User: A tryptophan on one of the target's helices sits in the site this nanobody faces. The target is a DUF3775 domain-containing protein from Alphaproteobacteria, possibly just one domain of it.

Target: MAETLQETEGDLSRDEITQEIESMNDEQKDALVALFWIGRGDAEPAEWEATKALARQQHDGLVSRYLLGQPEVGEFLTEGLERMLEFGVD

Starting nanobody: QVQLVESGGGLVQAGGSLRLSCAASGFTFPVWRMEWYRQAPGKEREGVASIVILGHGTRYADSVKGRFTISRDNAKNTVYLQMNSLKPEDTAVYYCNVKVLSLVSPPEEYWGQGTQVTVSA

How do they meet?

Expert: All structures and binding outcomes here come from computation, not measurement. Numbering is sequential along each chain, with no antibody scheme.

That tryptophan is the target's W37. From the binder's CDR3, L101 rests against target W37, D42 and L54, and L103 against target V33, W37, Q58 and Y66. In CDR1, binder W32 lies across target A43, E47, A50, T51 and L54, while binder R33 forms a salt bridge with target E47. Each round of binder substitutions is compared with the baseline, the best design so far.

User: What does L101->F + L103->F do?

Expert: It brings a large predicted loss. Both leucines lie against target W37, and with phenylalanines the binder cannot be placed reliably. The rings may be too bulky, though the paired change cannot show which matters.

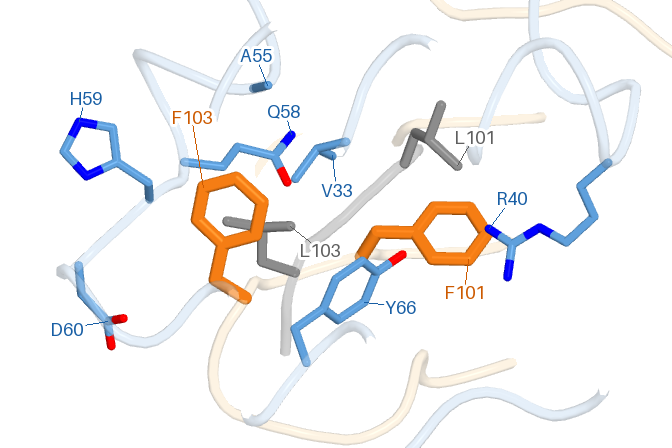
L101->F + L103->F near target V33, R40, Q58 and Y66, with old side chains gray, new ones orange and target residues blue. In every panel, a dashed line is a polar contact in that particular model; the text goes by what most predictions agree on, which may be fewer bonds.

User: And F29->Q, in CDR1?

Expert: The modelled interface improves, making this the new baseline. Neither side chain keeps a steady hold on the target. Elsewhere, binder R59 gains a salt bridge with target E47, and binder S102 loses its hydrogen bond to target Q58, so the effect may be indirect.

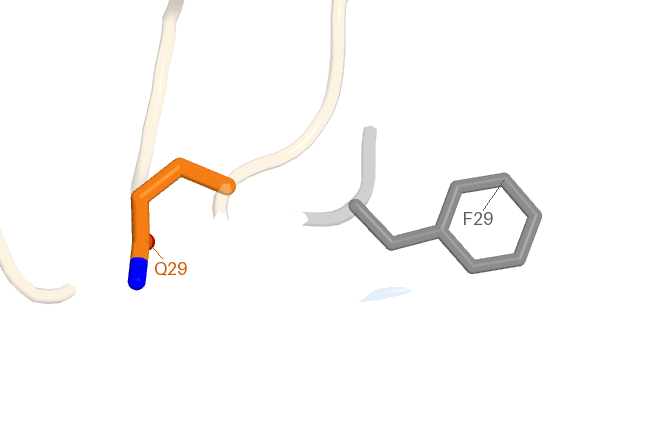
F29->Q, with the old binder laid onto the new pose and no target residue close enough to draw.

User: What about L101->S + P107->Y?

Expert: The predicted effect is strongly negative. Binder L101 covers target W37 and L54, and binder P107 touches target R40, but the variant has no dependable binding mode. Small, polar serine probably replaces leucine poorly, although tyrosine may share the blame.

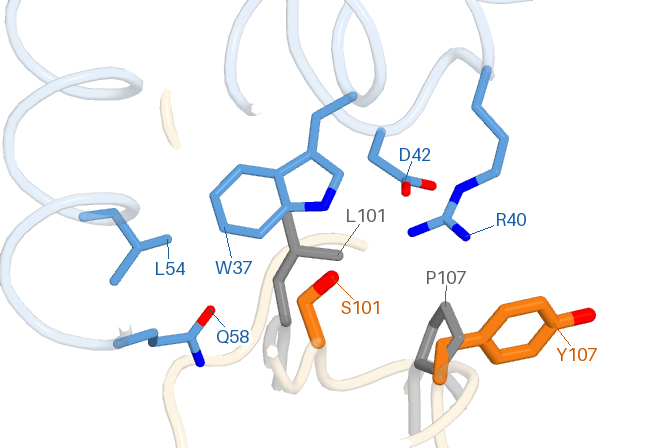
L101->S + P107->Y with target W37, R40, D42, L54 and Q58.

User: How does L101->V fare?

Expert: Predicted affinity decreases. Valine keeps the contacts with target W37 and D42 and the backbone hydrogen bond to Q58, but no longer reaches target L54. Being one carbon shorter, it probably fills the space less well.

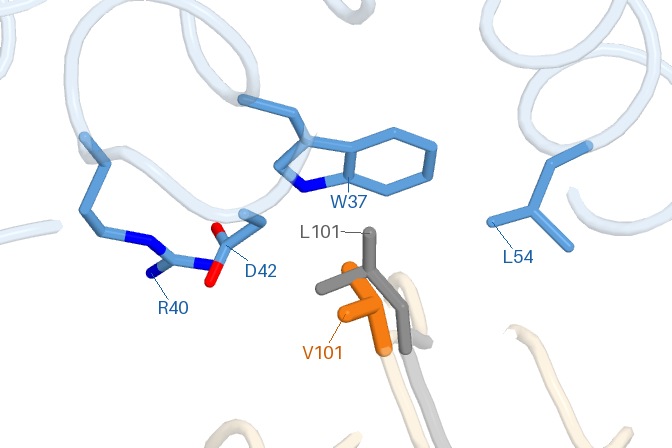
L101->V beside target W37, R40, D42 and L54.

User: Next is the binder's L54->G + L103->M.

Expert: The pair is predicted to stabilize the complex, and both are carried forward. In CDR2, glycine gives up the leucine's contacts with target A53, L54 and Q57, while binder P30 picks up target L54. Methionine keeps the contacts of L103, including the backbone hydrogen bond to target Q58, and adds target V63. Its long, flexible chain plausibly suits this hydrophobic patch, but neither substitution can be credited alone.

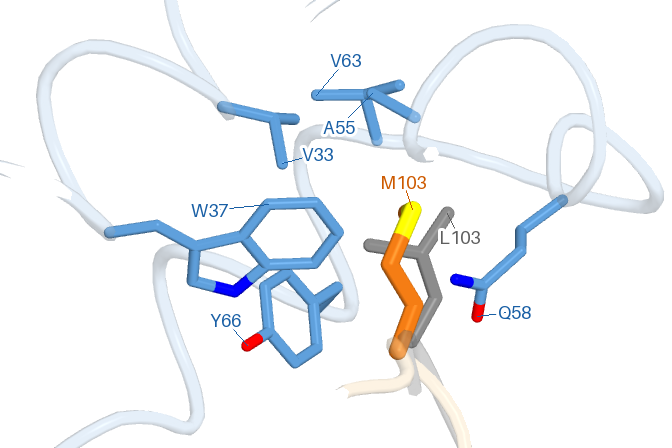
L103->M among target V33, W37, Q58, V63 and Y66.

User: What happens with S102->I + M103->R?

Expert: The modelled interface deteriorates sharply. Serine only grazes the target, whereas isoleucine leans on target Q58. Arginine adds hydrogen bonds to the target backbone at Q58 and G61, but loses V33 and V63. Binder R59 gains target E44, while binder P30 and W32 lose target L54 and A43, respectively. Trading hydrophobic contact for a charged group may be the cost, though isoleucine could contribute.

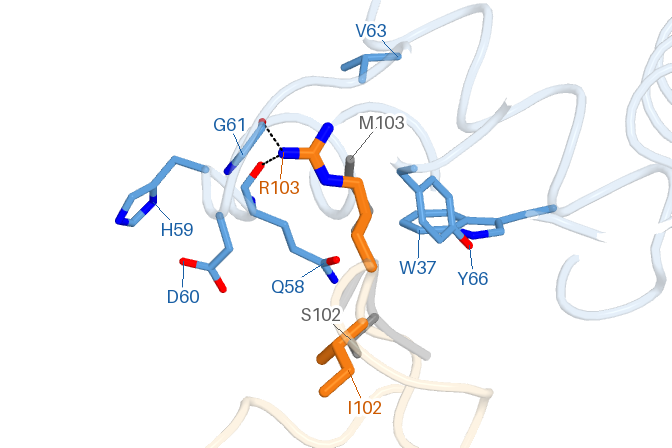
S102->I + M103->R with target W37, Q58, G61, V63 and Y66.

User: And L101->G?

Expert: Predicted affinity decreases steeply, and no trustworthy arrangement of the complex emerges. Glycine removes the side chain that meets target W37, D42 and L54, and may also loosen the loop.

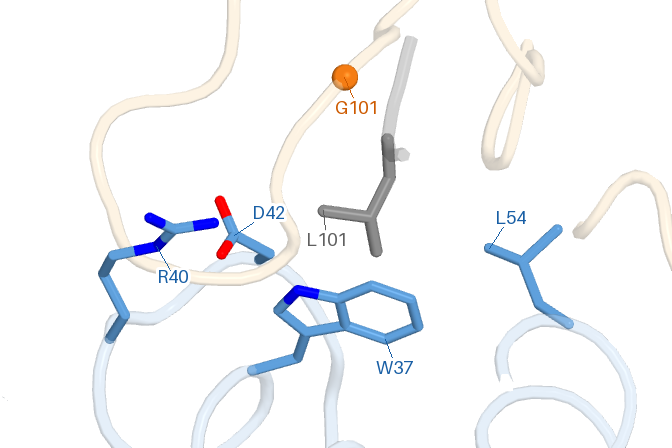
L101->G laid onto the earlier design's pose, near target W37, R40, D42 and L54.

User: What comes of V100->T + V104->S?

Expert: A predicted gain, and both join the baseline. Neither valine touches the target consistently. Threonine stays clear too, and serine just brushes target Q58. Polar groups may suit these CDR3 positions, but the contacts do not explain the result.

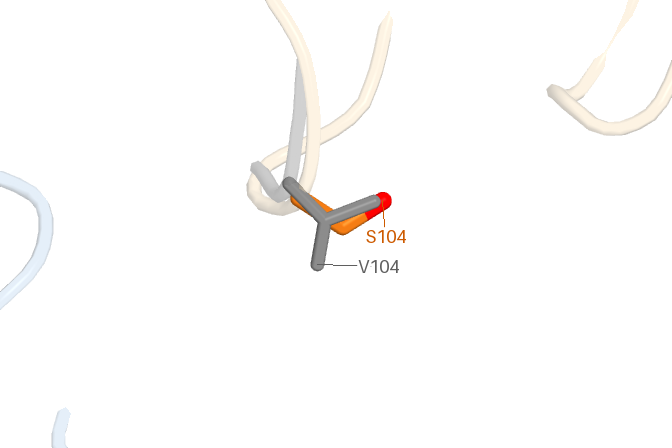
V104->S, with no target residue near enough to be drawn.

User: How does L101->V do on this baseline?

Expert: The predicted effect is negative, as before. This time valine touches target W37, D42 and L54, just as leucine does, so losing L54 cannot be the whole explanation. A shorter chain that branches near the backbone probably fits less snugly.

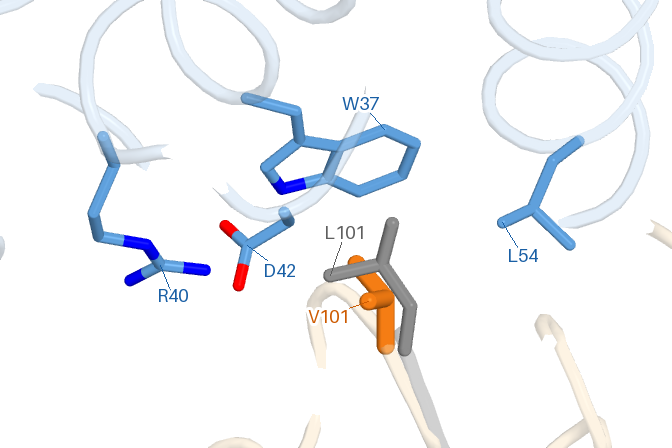
L101->V against target W37, R40, D42 and L54.

User: What about L101->R?

Expert: It is predicted to destabilize the complex severely, leaving the binder's position uncertain. Although acidic target D42 is close, so is basic R40, and the leucine's other partners, W37 and L54, are hydrophobic. A long, charged chain seems a poor match.

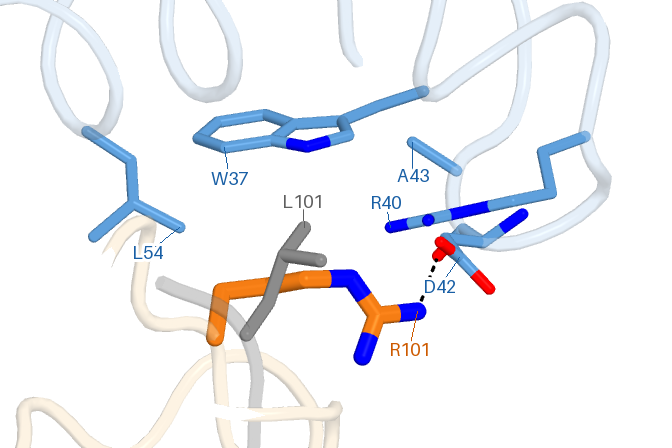
L101->R near target W37, R40, D42, A43 and L54.

User: And L101->Y + S102->T?

Expert: The predicted loss is large. Leucine's packing and serine's light touch on target W37, Q58 and Y66 give way to an unresolved binding mode. Tyrosine's bulk is a plausible cause, but threonine's part is unknown.

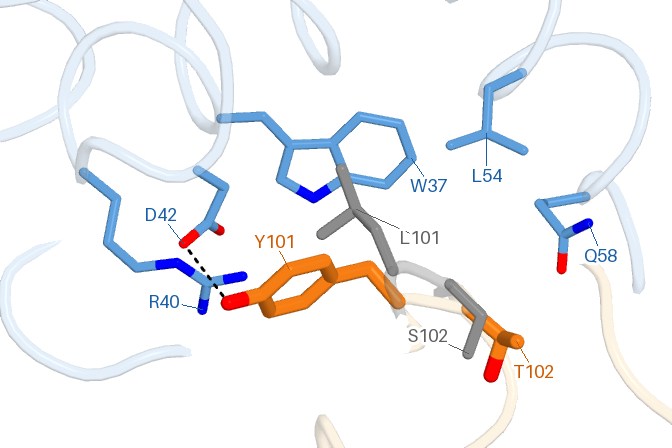
L101->Y + S102->T with target W37, R40, D42, L54 and Q58.

User: Then L101->M + S102->K?

Expert: Predicted affinity decreases greatly. Methionine retains target W37, D42 and L54 and makes a backbone hydrogen bond to Q58, against which lysine also settles. These contacts do not account for the drop, and either substitution could be responsible.

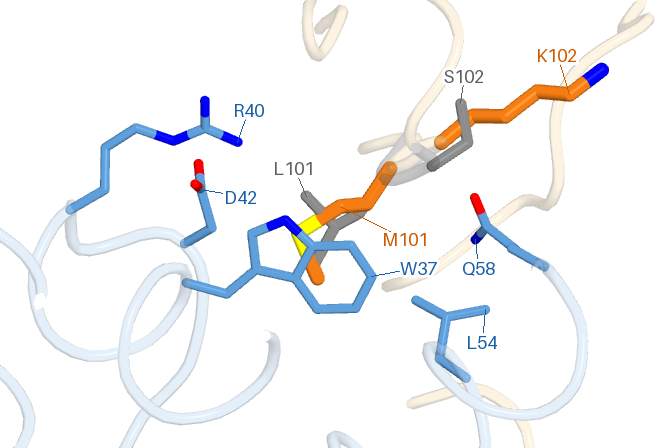
L101->M + S102->K beside target W37, R40, D42, L54 and Q58.

User: What does L101->E + S102->N give?

Expert: A strongly negative predicted effect, with no credible placement of the binder. Glutamate would put a negative charge beside target D42, where leucine covers hydrophobic surface. That looks unfavorable, though asparagine's share cannot be separated.

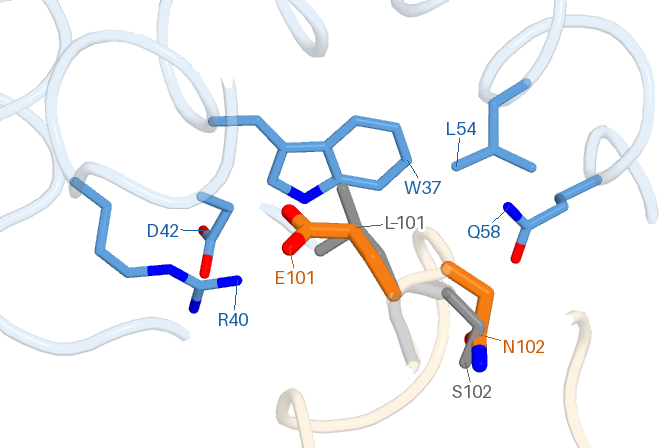
L101->E + S102->N laid onto the earlier design's pose, near target W37, R40, D42, L54 and Q58.

User: What about V52->T, in CDR2?

Expert: The modelled interface deteriorates. Both side chains sit against target E47, so no contact visibly goes missing. Threonine swaps a methyl for a hydroxyl, which may be less suited to lying along the glutamate's carbon chain.

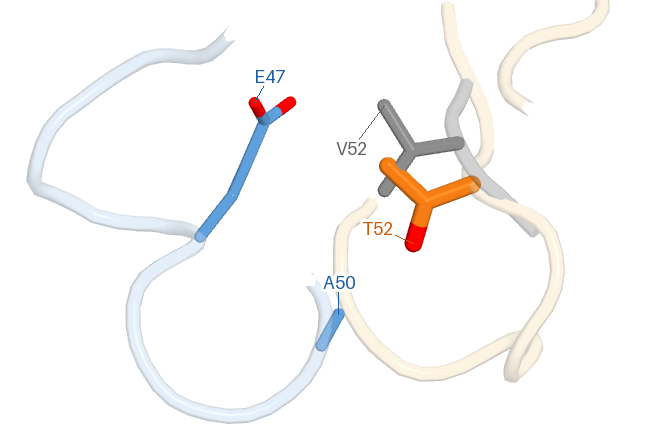
V52->T next to target E47 and A50.

User: And the binder's G54->E?

Expert: Predicted affinity is essentially unchanged, and glycine stays. Neither residue makes lasting contact with the target, which suggests glutamate simply faces solvent.

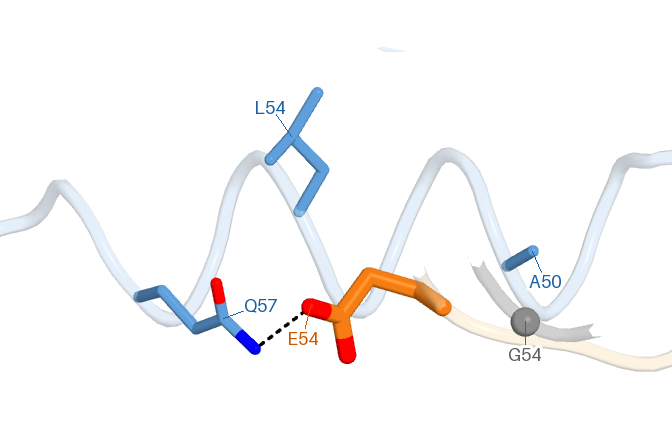
G54->E near target A50, L54 and Q57.

User: How does L101->F do alone?

Expert: It produces a large predicted loss. Phenylalanine still meets target W37, D42 and L54, so touching the same neighbors is not enough. Its rigid ring probably fits the space poorly, and this substitution may have been sufficient to cause the first round's loss.

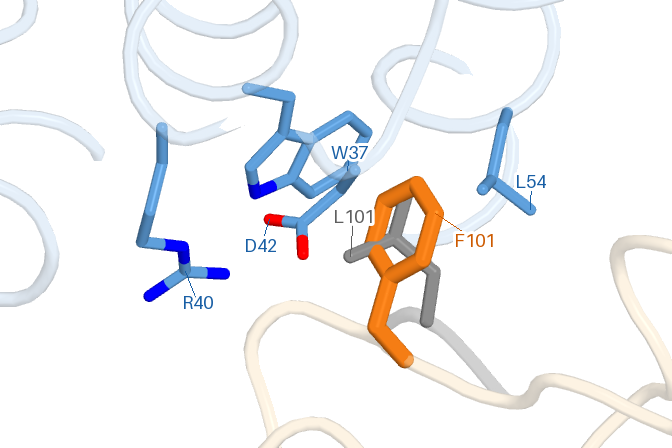
L101->F with target W37, R40, D42 and L54.

User: Which design is best overall?

Expert: The one carrying F29->Q + L54->G + V100->T + L103->M + V104->S. It shows a large predicted gain over the start, with a confidently modelled interface.

Final nanobody: QVQLVESGGGLVQAGGSLRLSCAASGFTQPVWRMEWYRQAPGKEREGVASIVIGGHGTRYADSVKGRFTISRDNAKNTVYLQMNSLKPEDTAVYYCNVKTLSMSSPPEEYWGQGTQVTVSA

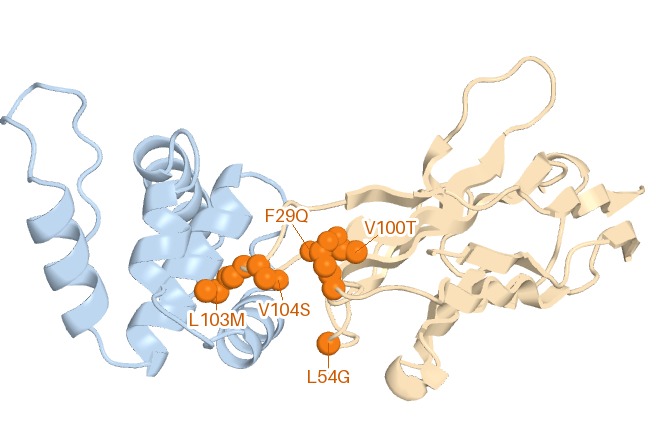
The whole final complex, with the target pale blue, the binder pale orange and side chains that differ from the start as orange spheres.

User: So what does this target want from a binder?

Expert: The predictions favor two nonpolar, nonaromatic side chains from CDR3 against target W37. At binder position 101, leucine outperforms every alternative tried, whether smaller, aromatic or charged. At 103, the best design uses methionine, which spans target V33, W37, V63 and Y66 while its backbone hydrogen-bonds to Q58.

Binder W32 covers target A43, A50, T51 and L54, and binder P30 also touches that leucine. Binder R33 and R59 pair with target E47 and E44, and both W32 and R33 hydrogen-bond to the backbone of target D42. These four residues are never varied, so their importance is inferred from contacts. At binder position 52, valine is favored over threonine.

Away from the main contacts, the best design has polar residues at binder positions 29, 100 and 104, and position 54 accepts glycine or glutamate. The predictions argue against replacing binder L101 and, less directly, against arginine or phenylalanine at 103. Serine is the cautious choice at 102, since every replacement comes with a predicted loss, though always alongside another substitution.